Recognition of a DUF5615 protein by a nanobody

The target is a DUF5615 domain-containing protein from Streptosporangiales, or possibly one domain of it. The site combines a helical surface with two neighbouring strands joined by a short, glycine-rich loop.

Target sequence: MNFLVDENLSPRVAELLTKAGHDAVHVRDLQATRAPDTTIMELAVADSRTIISADTDFGALLAHARATEPSVILVRELMELRPPDLVNVILANLEVLEQHLQTGAIAAFTTGGIRVRALPLR

The binder is a 118-residue nanobody with this starting sequence: QVQLVQSGGGLVQAGGSLRLSCAASVRISGFSSVGWYRQAPGKQRELVADIILNVLIFYADSGKGRFTISRDNAKNTVYLQMNRLKPEDTAVYYCHAQRLIDGDEGAWGQGTQVTVSS

This is the structural model for those sequences.
Amino acid sequence: MNFLVDENLSPRVAELLTKAGHDAVHVRDLQATRAPDTTIMELAVADSRTIISADTDFGALLAHARATEPSVILVRELMELRPPDLVNVILANLEVLEQHLQTGAIAAFTTGGIRVRALPLR
Amino acid sequence: QVQLVQSGGGLVQAGGSLRLSCAASVRISGFSSVGWYRQAPGKQRELVADIILNVLIFYADSGKGRFTISRDNAKNTVYLQMNRLKPEDTAVYYCHAQRLIDGDEGAWGQGTQVTVSS
Repeated sequence: MNFLVDENLSPRVAELLTKAGHDAVHVRDLQATRAPDTTIMELAVADSRTIISADTDFGALLAHARATEPSVILVRELMELRPPDLVNVILANLEVLEQHLQTGAIAAFTTGGIRVRALPLR
Repeated sequence: QVQLVQSGGGLVQAGGSLRLSCAASVRISGFSSVGWYRQAPGKQRELVADIILNVLIFYADSGKGRFTISRDNAKNTVYLQMNRLKPEDTAVYYCHAQRLIDGDEGAWGQGTQVTVSS
């Protein structure tokens, strides 16, 4: 899958996803650190990437725009995990999520599961 | 609906071992958590071990170092290997599973008695 890792996560997350056979970049690699969330969304759409971020404000932005993309993986509740453990959690659950993310969704990881909302949001 | 069928309990001498099994009616990779609880007479049910988000493993202090949780995806089965059992491990053991995506309160197995004699 294609990923864009937001600046609130370590660049190591993108490196580890790449080692696992995915196409992942960090916003730092796109010279987009400190960019507003709307710019991050535009970059993700341009390259057909799913955003991985701890910033829960993406939901409000997607709802306001009634957007069908980009898909977003939210990991704020998992921020205590070191990058290898965070990536393992993501990879271990991609098979269940892949169809949702390909058709447009927000997937929010919690300590008790994954909440999935199809895009566009109401 | 998810059904969990347990096996493997029984009576064992202190210092012995048991392996508990919990077979699910659906794929276990579809659970956000699948694990083991126990309840001794007169006590509240307590977590023993849990597999969270298909990869994170938690052990309660009471069994840490003695108990090992594992799973076999091909058999849709979760195991609890309990070693160096003590009389205080005597309880009814329950497996529990909660769905990964938009999960509810989850499902419980029927329970299996583990009795550790000294």

All structures and effects described here are computed predictions, unverified by experiment. Numbering is sequential along each chain and follows no antibody scheme.

At the start, Leu53 in the binder's CDR2 loop rests against target Leu78, Val89, Phe109 and Gly113, while CDR3 pairs its backbone with target Ile114. In CDR1, Ser32 hydrogen-bonds to the backbone of target Gly112. Each mutant is made from the best binder so far, the working design, and compared with it.

1. Gly30Leu in CDR1 and Glu105Asp in CDR3 replace residues that have no lasting contact with the target. In the model, the pair appears to be neutral, and neither change is kept. Leu30 grazes target Val96 and Asp105 stays clear of the interface, so little new surface seems to be buried.

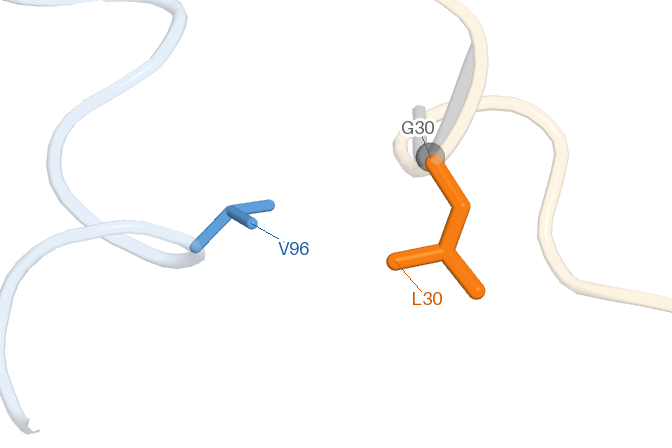
Gly30Leu is shown beside target Val96, with the old side chain gray, the new one orange and target residues blue. Here and below, any dashes link polar atoms that lie close in one sampled model; the description keeps to bonds found in a majority of the models.

2. Ser33Ala in CDR1 is combined with Glu105Asp, again at positions without a steady target partner. With both present, the binder's hold is predicted to tighten, and this mutant becomes the working design. Ala33 brushes target Gly112, while Asp105 remains unengaged. Binder Ser32 now lies against target Gly113 and hydrogen-bonds to the Ile114 backbone, although binder Leu100 leaves target Val96. A resettling of CDR1 may explain the gain, but neither change is tested alone.

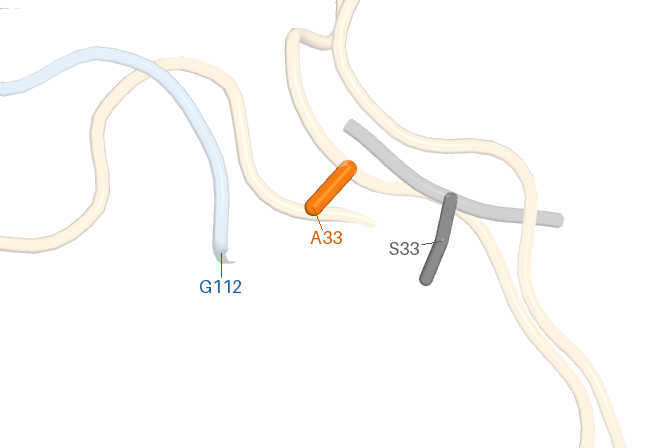
Ser33Ala is shown with target Gly112.

3. Ile52Leu and Leu53Gly alter adjacent CDR2 residues. Ile52 contacts target Thr111 and Gly112. Leu53 sits among target Leu78, Val89, Phe109, Gly113 and Ile114, with its backbone hydrogen-bonded to Asn93. The mutant is predicted to bind far worse and is set aside. The model finds no reliable placement for it. Glycine would leave the hydrophobic patch uncovered, though the altered branching at position 52 may also contribute.

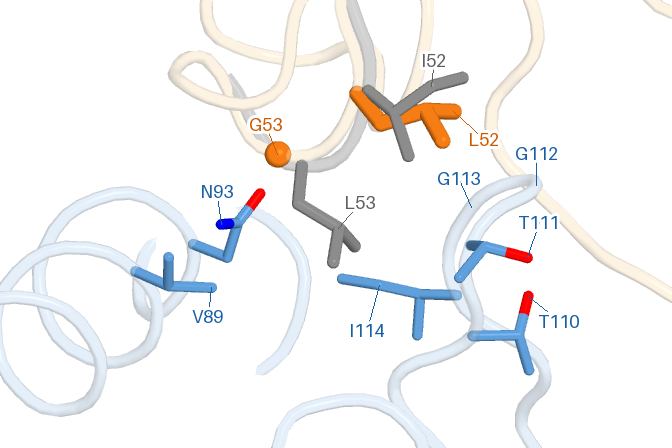
Leu53Gly and Ile52Leu are overlaid on the earlier pose, with target Val89, Asn93 and Thr110 through Ile114.

4. Ser32Ala and Asn54Gly remove two polar side chains. Ser32 contacts target Gly113 and Ile114 and bonds to the latter's backbone, while Asn54 in CDR2 hydrogen-bonds to target Asn93 and the Ala92 backbone. Relative to the working design, the pair sharply lowers predicted affinity and is dropped. No dependable complex emerges. Lost hydrogen bonds are a plausible cause, but the cost cannot be divided between the changes.

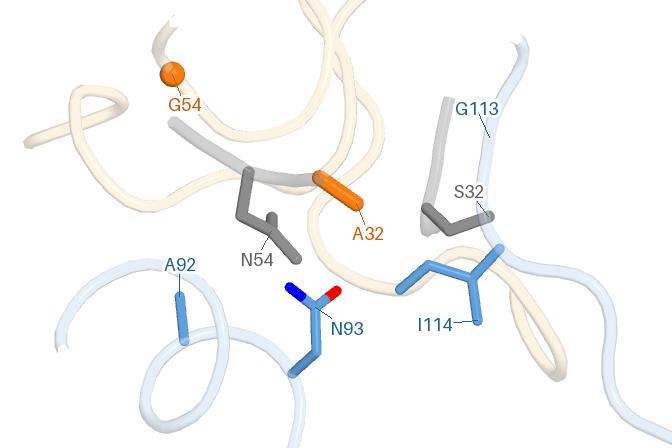
Ser32Ala and Asn54Gly are shown with target Ala92, Asn93, Gly113 and Ile114.

5. Arg99Asp reverses the charge of a CDR3 residue that only skims target Val96. In the calculation, it appears to compromise binding severely, so arginine stays. Asp99 has no steady partner, and the binder shifts. Its Ser29 loses a hydrogen bond to target Glu95, and its Ser32 trades target Gly113 and Ile114 for a bond to Gly112. Binder Val55 and Leu56 gain contacts with target Asn88 and Val89, respectively. Repulsion from target Glu95 or an altered CDR3 shape could outweigh those gains.

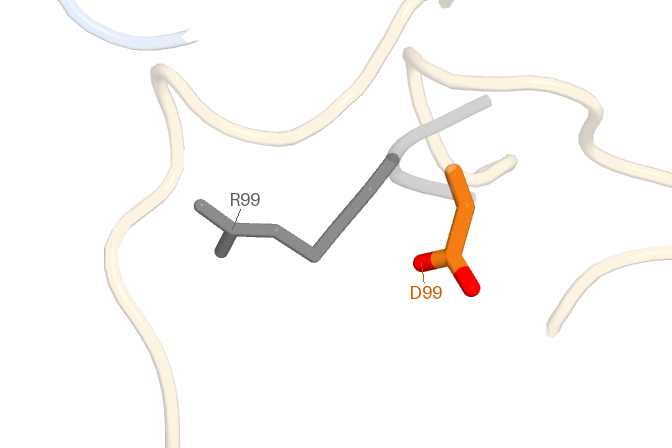
Arg99Asp is shown with no target residue near enough to draw.

6. Ser29Asp replaces the CDR1 residue that hydrogen-bonds to target Glu95, and Leu100Val shortens a CDR3 side chain lying against target Ile114 and Val116. With these changes, the hold is expected to loosen greatly, and both are discarded. The binding geometry becomes uncertain. Aspartate would bring like charges together and valine may fall short of the strand, so either could be responsible.

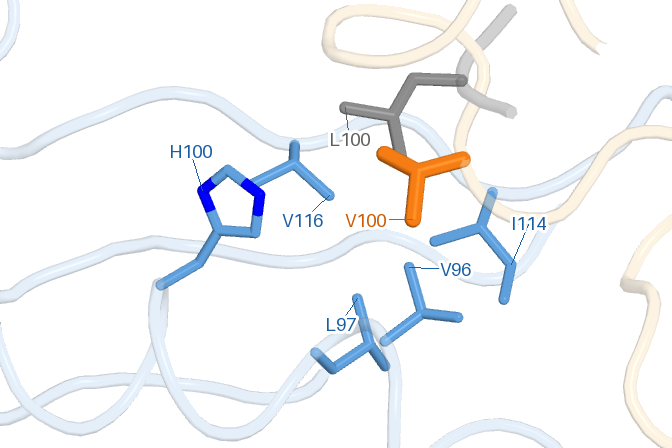
Leu100Val is shown with target Val96, Leu97, His100, Ile114 and Val116.

7. Phe31Arg changes a CDR1 residue in glancing contact with target Val96, and Leu53Ser changes the one covering the patch around target Phe109. This mutant binds far worse in the model and is not retained. It cannot be placed with confidence. Both changes offer polar groups to nonpolar surface, which probably does little to repay the cost of shedding their water.

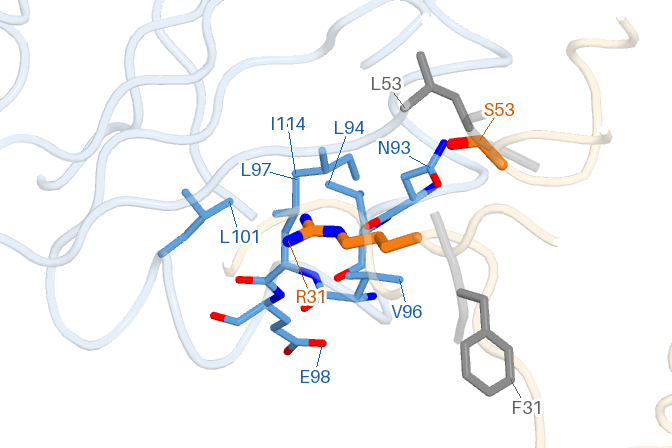
Leu53Ser and Phe31Arg are overlaid on the earlier pose, with target residues including Asn93, Val96, Leu97 and Ile114.

8. Gly103Asp adds an acidic side chain at a CDR3 position that makes no persistent target contact. Against the working design, it greatly lowers computed affinity, and glycine remains. No well-defined pose results, and the contacts do not explain the loss. Glycine may allow a bend in the loop that aspartate adopts less easily.

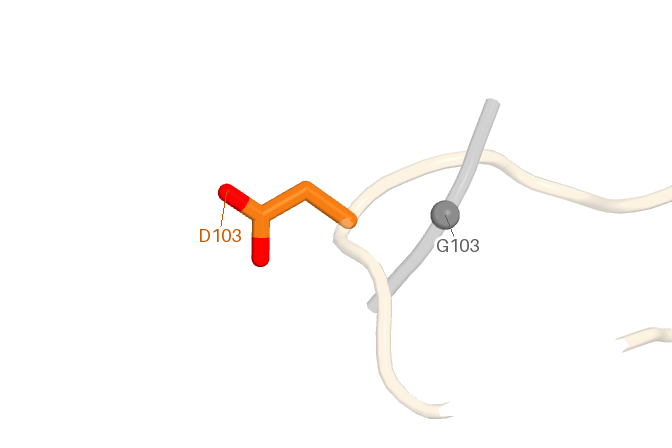
Gly103Asp is overlaid on the earlier pose, with no target residue near enough to draw.

9. Ser32Trp enlarges the residue beside target Gly113 and Ile114. It comes with Ile101Asp in CDR3, where isoleucine contacts target Thr110, Gly112, Gly113 and Ile114 and pairs with the Ile114 backbone. According to the model, the pair appears to weaken binding greatly, and it is dropped. The binder has no convincing position on the target. Tryptophan may crowd the target loop, while aspartate would put a charge where a hydrocarbon was sheltered.

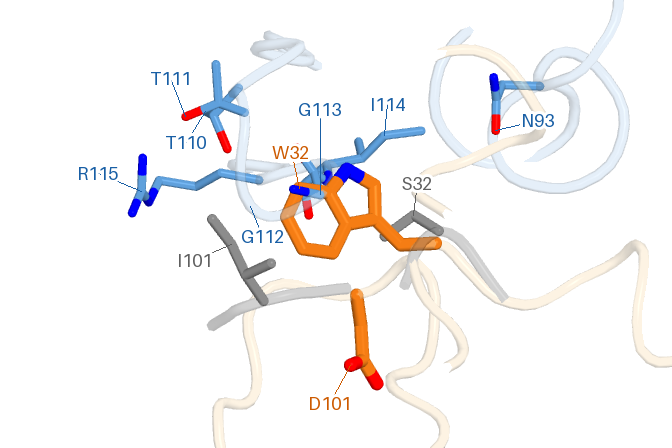
Ser32Trp and Ile101Asp are overlaid on the earlier pose, with target Asn93 and Thr110 through Arg115.

10. Ser32Gly removes the side chain that meets target Gly113 and Ile114 and bonds to the Ile114 backbone. With glycine here, the predicted hold tightens, and the change joins the working design. Gly32 only brushes target Gly112 and Gly113, but the pose shifts. Binder Leu56 reaches target Val89, and binder Leu100 contacts target Asn93 and pairs with the Ile114 backbone. In exchange, target Glu95 loses its salt bridge to binder Arg27 and its hydrogen bond to binder Ser29, and binder Ile52 eases off target Thr111. The extra room or flexibility probably lets CDR2 and CDR3 seat better.

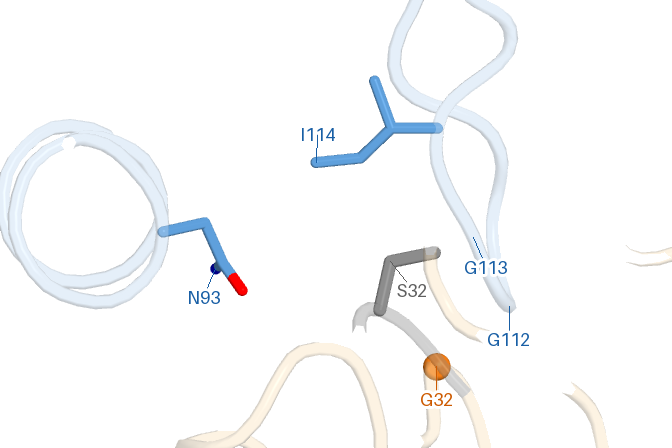
Ser32Gly is shown with target Asn93, Gly112, Gly113 and Ile114.

11. Gly32Ser restores serine where glycine skims the target loop, and Leu53Phe enlarges the residue resting on target Leu78, Val89, Phe109 and Gly113. The mutant is computed to bind far worse and is set aside. Ser32 contacts target Ile114, as does Phe53, which keeps leucine's packing partners but lacks its backbone bond to target Asn93. The binder shifts, bringing its Ile52 and Leu56 onto the target loop. Its Leu56 leaves target Val89, and its Asn54 and Leu100 lose their interactions with target Asn93. Together the changes seem to pull the binder off the helix.

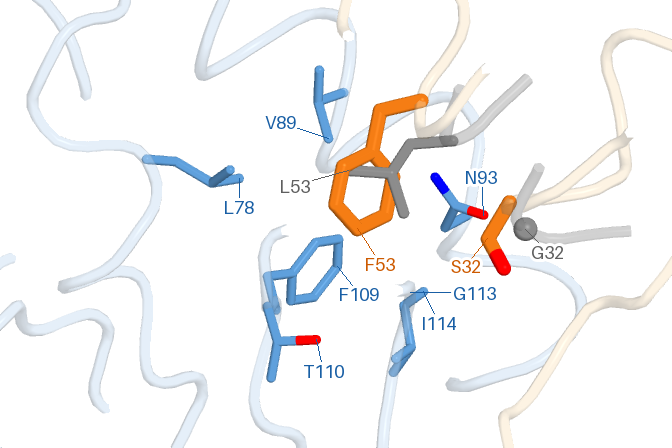
Leu53Phe and Gly32Ser are shown with target Leu78, Val89, Asn93, Phe109, Thr110, Gly113 and Ile114.

12. Leu53Phe is now made alone, replacing the leucine that covers the hydrophobic patch and bonds through its backbone to target Asn93. Compared with the working design, it lowers predicted affinity steeply, so leucine is kept. The model settles on no trustworthy pose. This change is sufficient for a large loss, which suggests that the patch selects for shape as well as hydrophobicity and accommodates a rigid ring poorly.

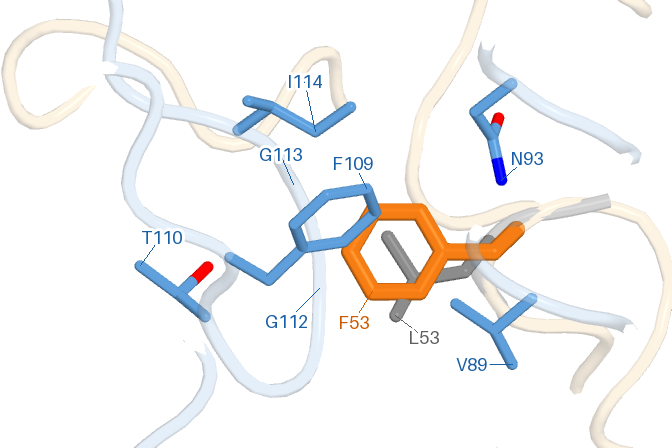
Leu53Phe is overlaid on the earlier pose, with target residues including Val89, Asn93, Phe109 and Gly113.

13. Gly32Arg and Ala33Leu enlarge two CDR1 residues that lightly touch target Gly112, with Gly32 also skimming Gly113. In the model, the pair appears to impair binding severely and is rejected. Its contacts cannot be assigned reliably. Bulky side chains probably obstruct the close approach to the target loop, although their separate effects are unknown.

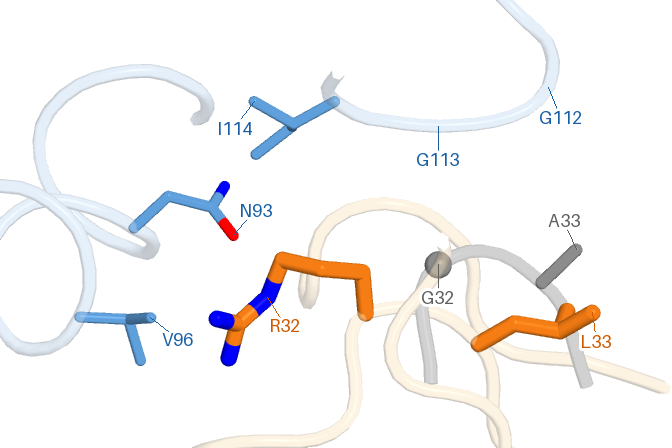
Gly32Arg and Ala33Leu are shown with target Asn93, Val96 and Gly112 through Ile114.

14. Gly103Asp returns, this time in the design carrying Gly32, where binder Gly103 still lacks a steady partner. With aspartate present, the hold is predicted to loosen, and the change is not kept. Asp103 just reaches target Arg115, and the loss is milder than before. So marginal a contact with an opposite charge may not repay the loss of glycine's backbone freedom.

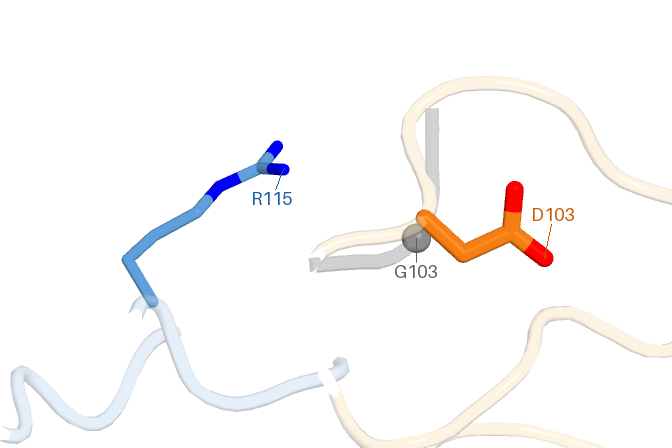
Gly103Asp is shown with target Arg115.

15. Arg99Gln and Leu100Ala alter consecutive CDR3 residues. Arg99 now grazes target Gly112, while Leu100 lies against target Asn93 and Ile114 and pairs with the latter's backbone. The mutant is expected to bind far worse and is discarded. Its placement is unresolved. Alanine can still form backbone hydrogen bonds, so lost leucine packing, the missing positive charge, or both are likelier causes.

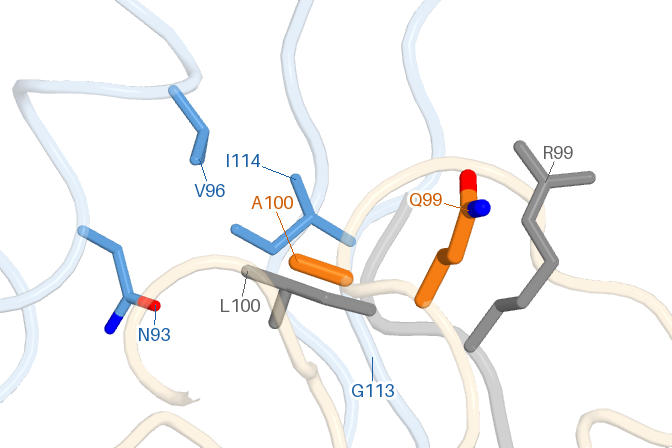
Leu100Ala and Arg99Gln are shown with target Asn93, Val96, Gly113 and Ile114.

16. Leu53Met and Leu100Asp replace the leucine on the target's hydrophobic patch and the leucine against target Asn93 and Ile114. With the working design as the baseline, they greatly reduce modelled affinity, and both leucines stay. No credible pose is found. Burying a carboxylate at position 100 is probably costly, but this pairing cannot show whether methionine alone would be tolerated.

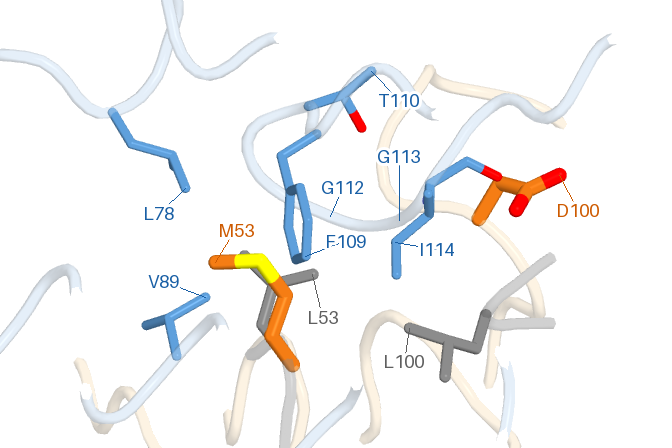
Leu53Met and Leu100Asp are overlaid on the earlier pose, with target residues including Leu78, Val89, Phe109 and Ile114.

17. Gly32Ser and Ile52Leu change two residues at the edge of the target loop, where Gly32 brushes target Gly112 and Gly113 and Ile52 brushes target Thr111 and Gly112. In the calculation, the pair appears to compromise binding heavily and is dropped. The complex is poorly defined. Restoring serine undoes an earlier gain, but serine has been compatible with a defined pose, so isoleucine's branching may also matter, perhaps by shaping CDR2.

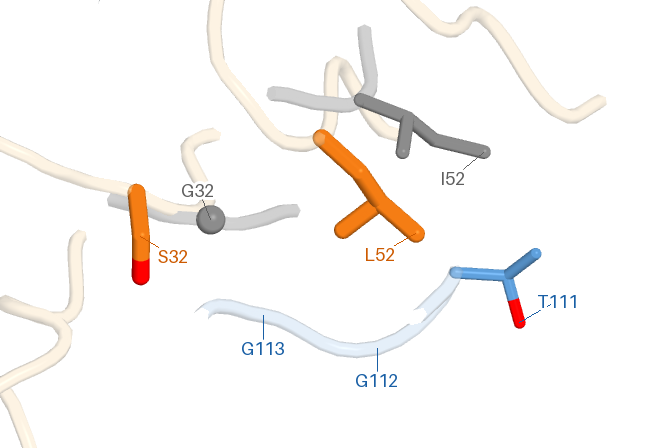
Gly32Ser and Ile52Leu are shown with target Thr111, Gly112 and Gly113.

18. Asp102Tyr replaces a CDR3 residue that pairs with the backbone of target Ile114, lies against Arg115 and hydrogen-bonds to the Val116 backbone. With tyrosine present, the predicted hold loosens greatly, and aspartate is retained. Tyr102 preserves only the backbone pairing. The small carboxylate probably suits this arginine-bearing strand in both charge and hydrogen-bond geometry, which a large neutral ring cannot reproduce.

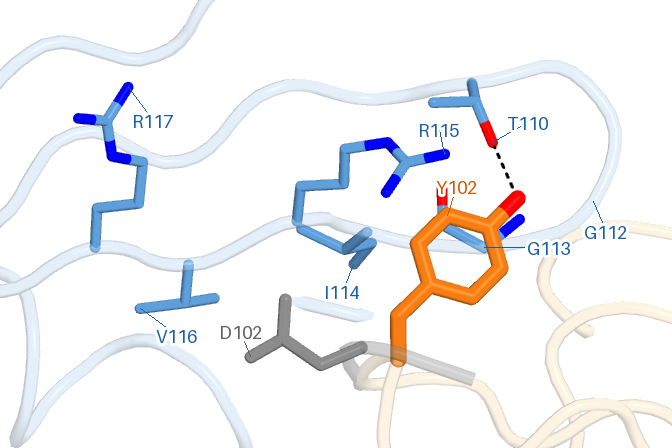
Asp102Tyr is shown with target Thr110 and Gly112 through Arg117.

19. Gly30Leu in CDR1 and Phe58Lys in CDR2 replace residues with no sustained target contact. The mutant is predicted to bind better and becomes the working design. Leu30 lightly touches target Val96, while Lys58 finds no steady partner. These contacts hardly explain the gain. Gly30Leu was earlier part of a neutral pair, so the benefit could come from Lys58, from Leu30 in the altered CDR1, or from both.

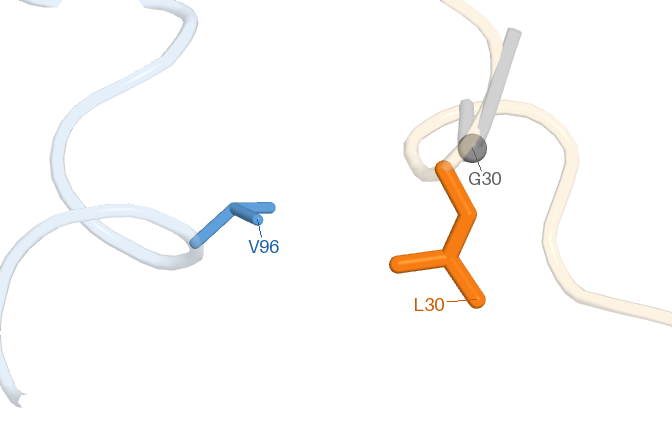
Gly30Leu is shown with target Val96.

This last mutant is the best design overall and is predicted to bind far better than the starting nanobody. It carries Gly30Leu, Ser32Gly, Ser33Ala, Phe58Lys and Glu105Asp, and its interface is modelled with confidence.

Final sequence: QVQLVQSGGGLVQAGGSLRLSCAASVRISLFGAVGWYRQAPGKQRELVADIILNVLIKYADSGKGRFTISRDNAKNTVYLQMNRLKPEDTAVYYCHAQRLIDGDDGAWGQGTQVTVSS

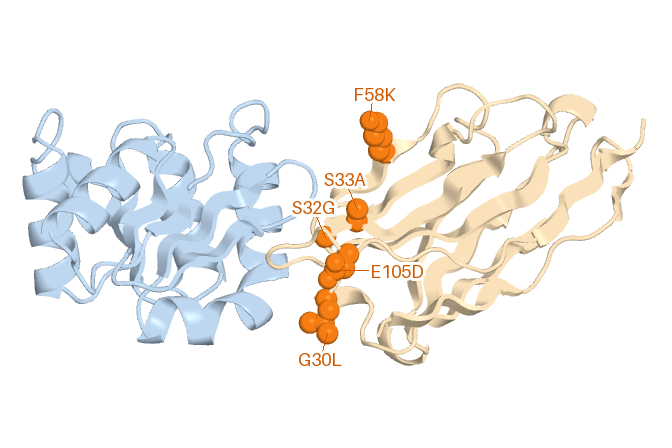
The whole final complex is shown with the target pale blue, the binder pale orange and side chains that differ from the start as orange spheres.

The predictions favor a binder that grips the target's helical surface and strand together. In CDR2, they favor leucine at position 53 to fit among target Leu78, Val89, Phe109 and Gly113. Beside it, Asn54 supplies a hydrogen bond to target Asn93, and the nonpolar Val55 and Leu56 cover target Val89. In CDR3, they favor aliphatic Leu100 and Ile101, which between them cover target Val96, Ile114 and Val116, with the backbones of binder positions 100 and 102 paired to target Ile114. Position 102 is best served by aspartate, which in the final model also contacts target Arg115, bonds to the Val116 backbone and forms a salt bridge with Arg117.

Around this core, the predictions favor small binder residues facing the target loop, glycine at 32 and alanine at 33. They also favor keeping binder Arg99, Gly103 and probably Ile52, although these touch the target little or not at all. They disfavor an aromatic ring at 53 or 102 and aspartate at 99 or 103. On the weaker evidence of paired changes, they also disfavor bulk at 32 and 33, removal of the Asn54 side chain, and smaller or more polar replacements at 53, 100 and 101.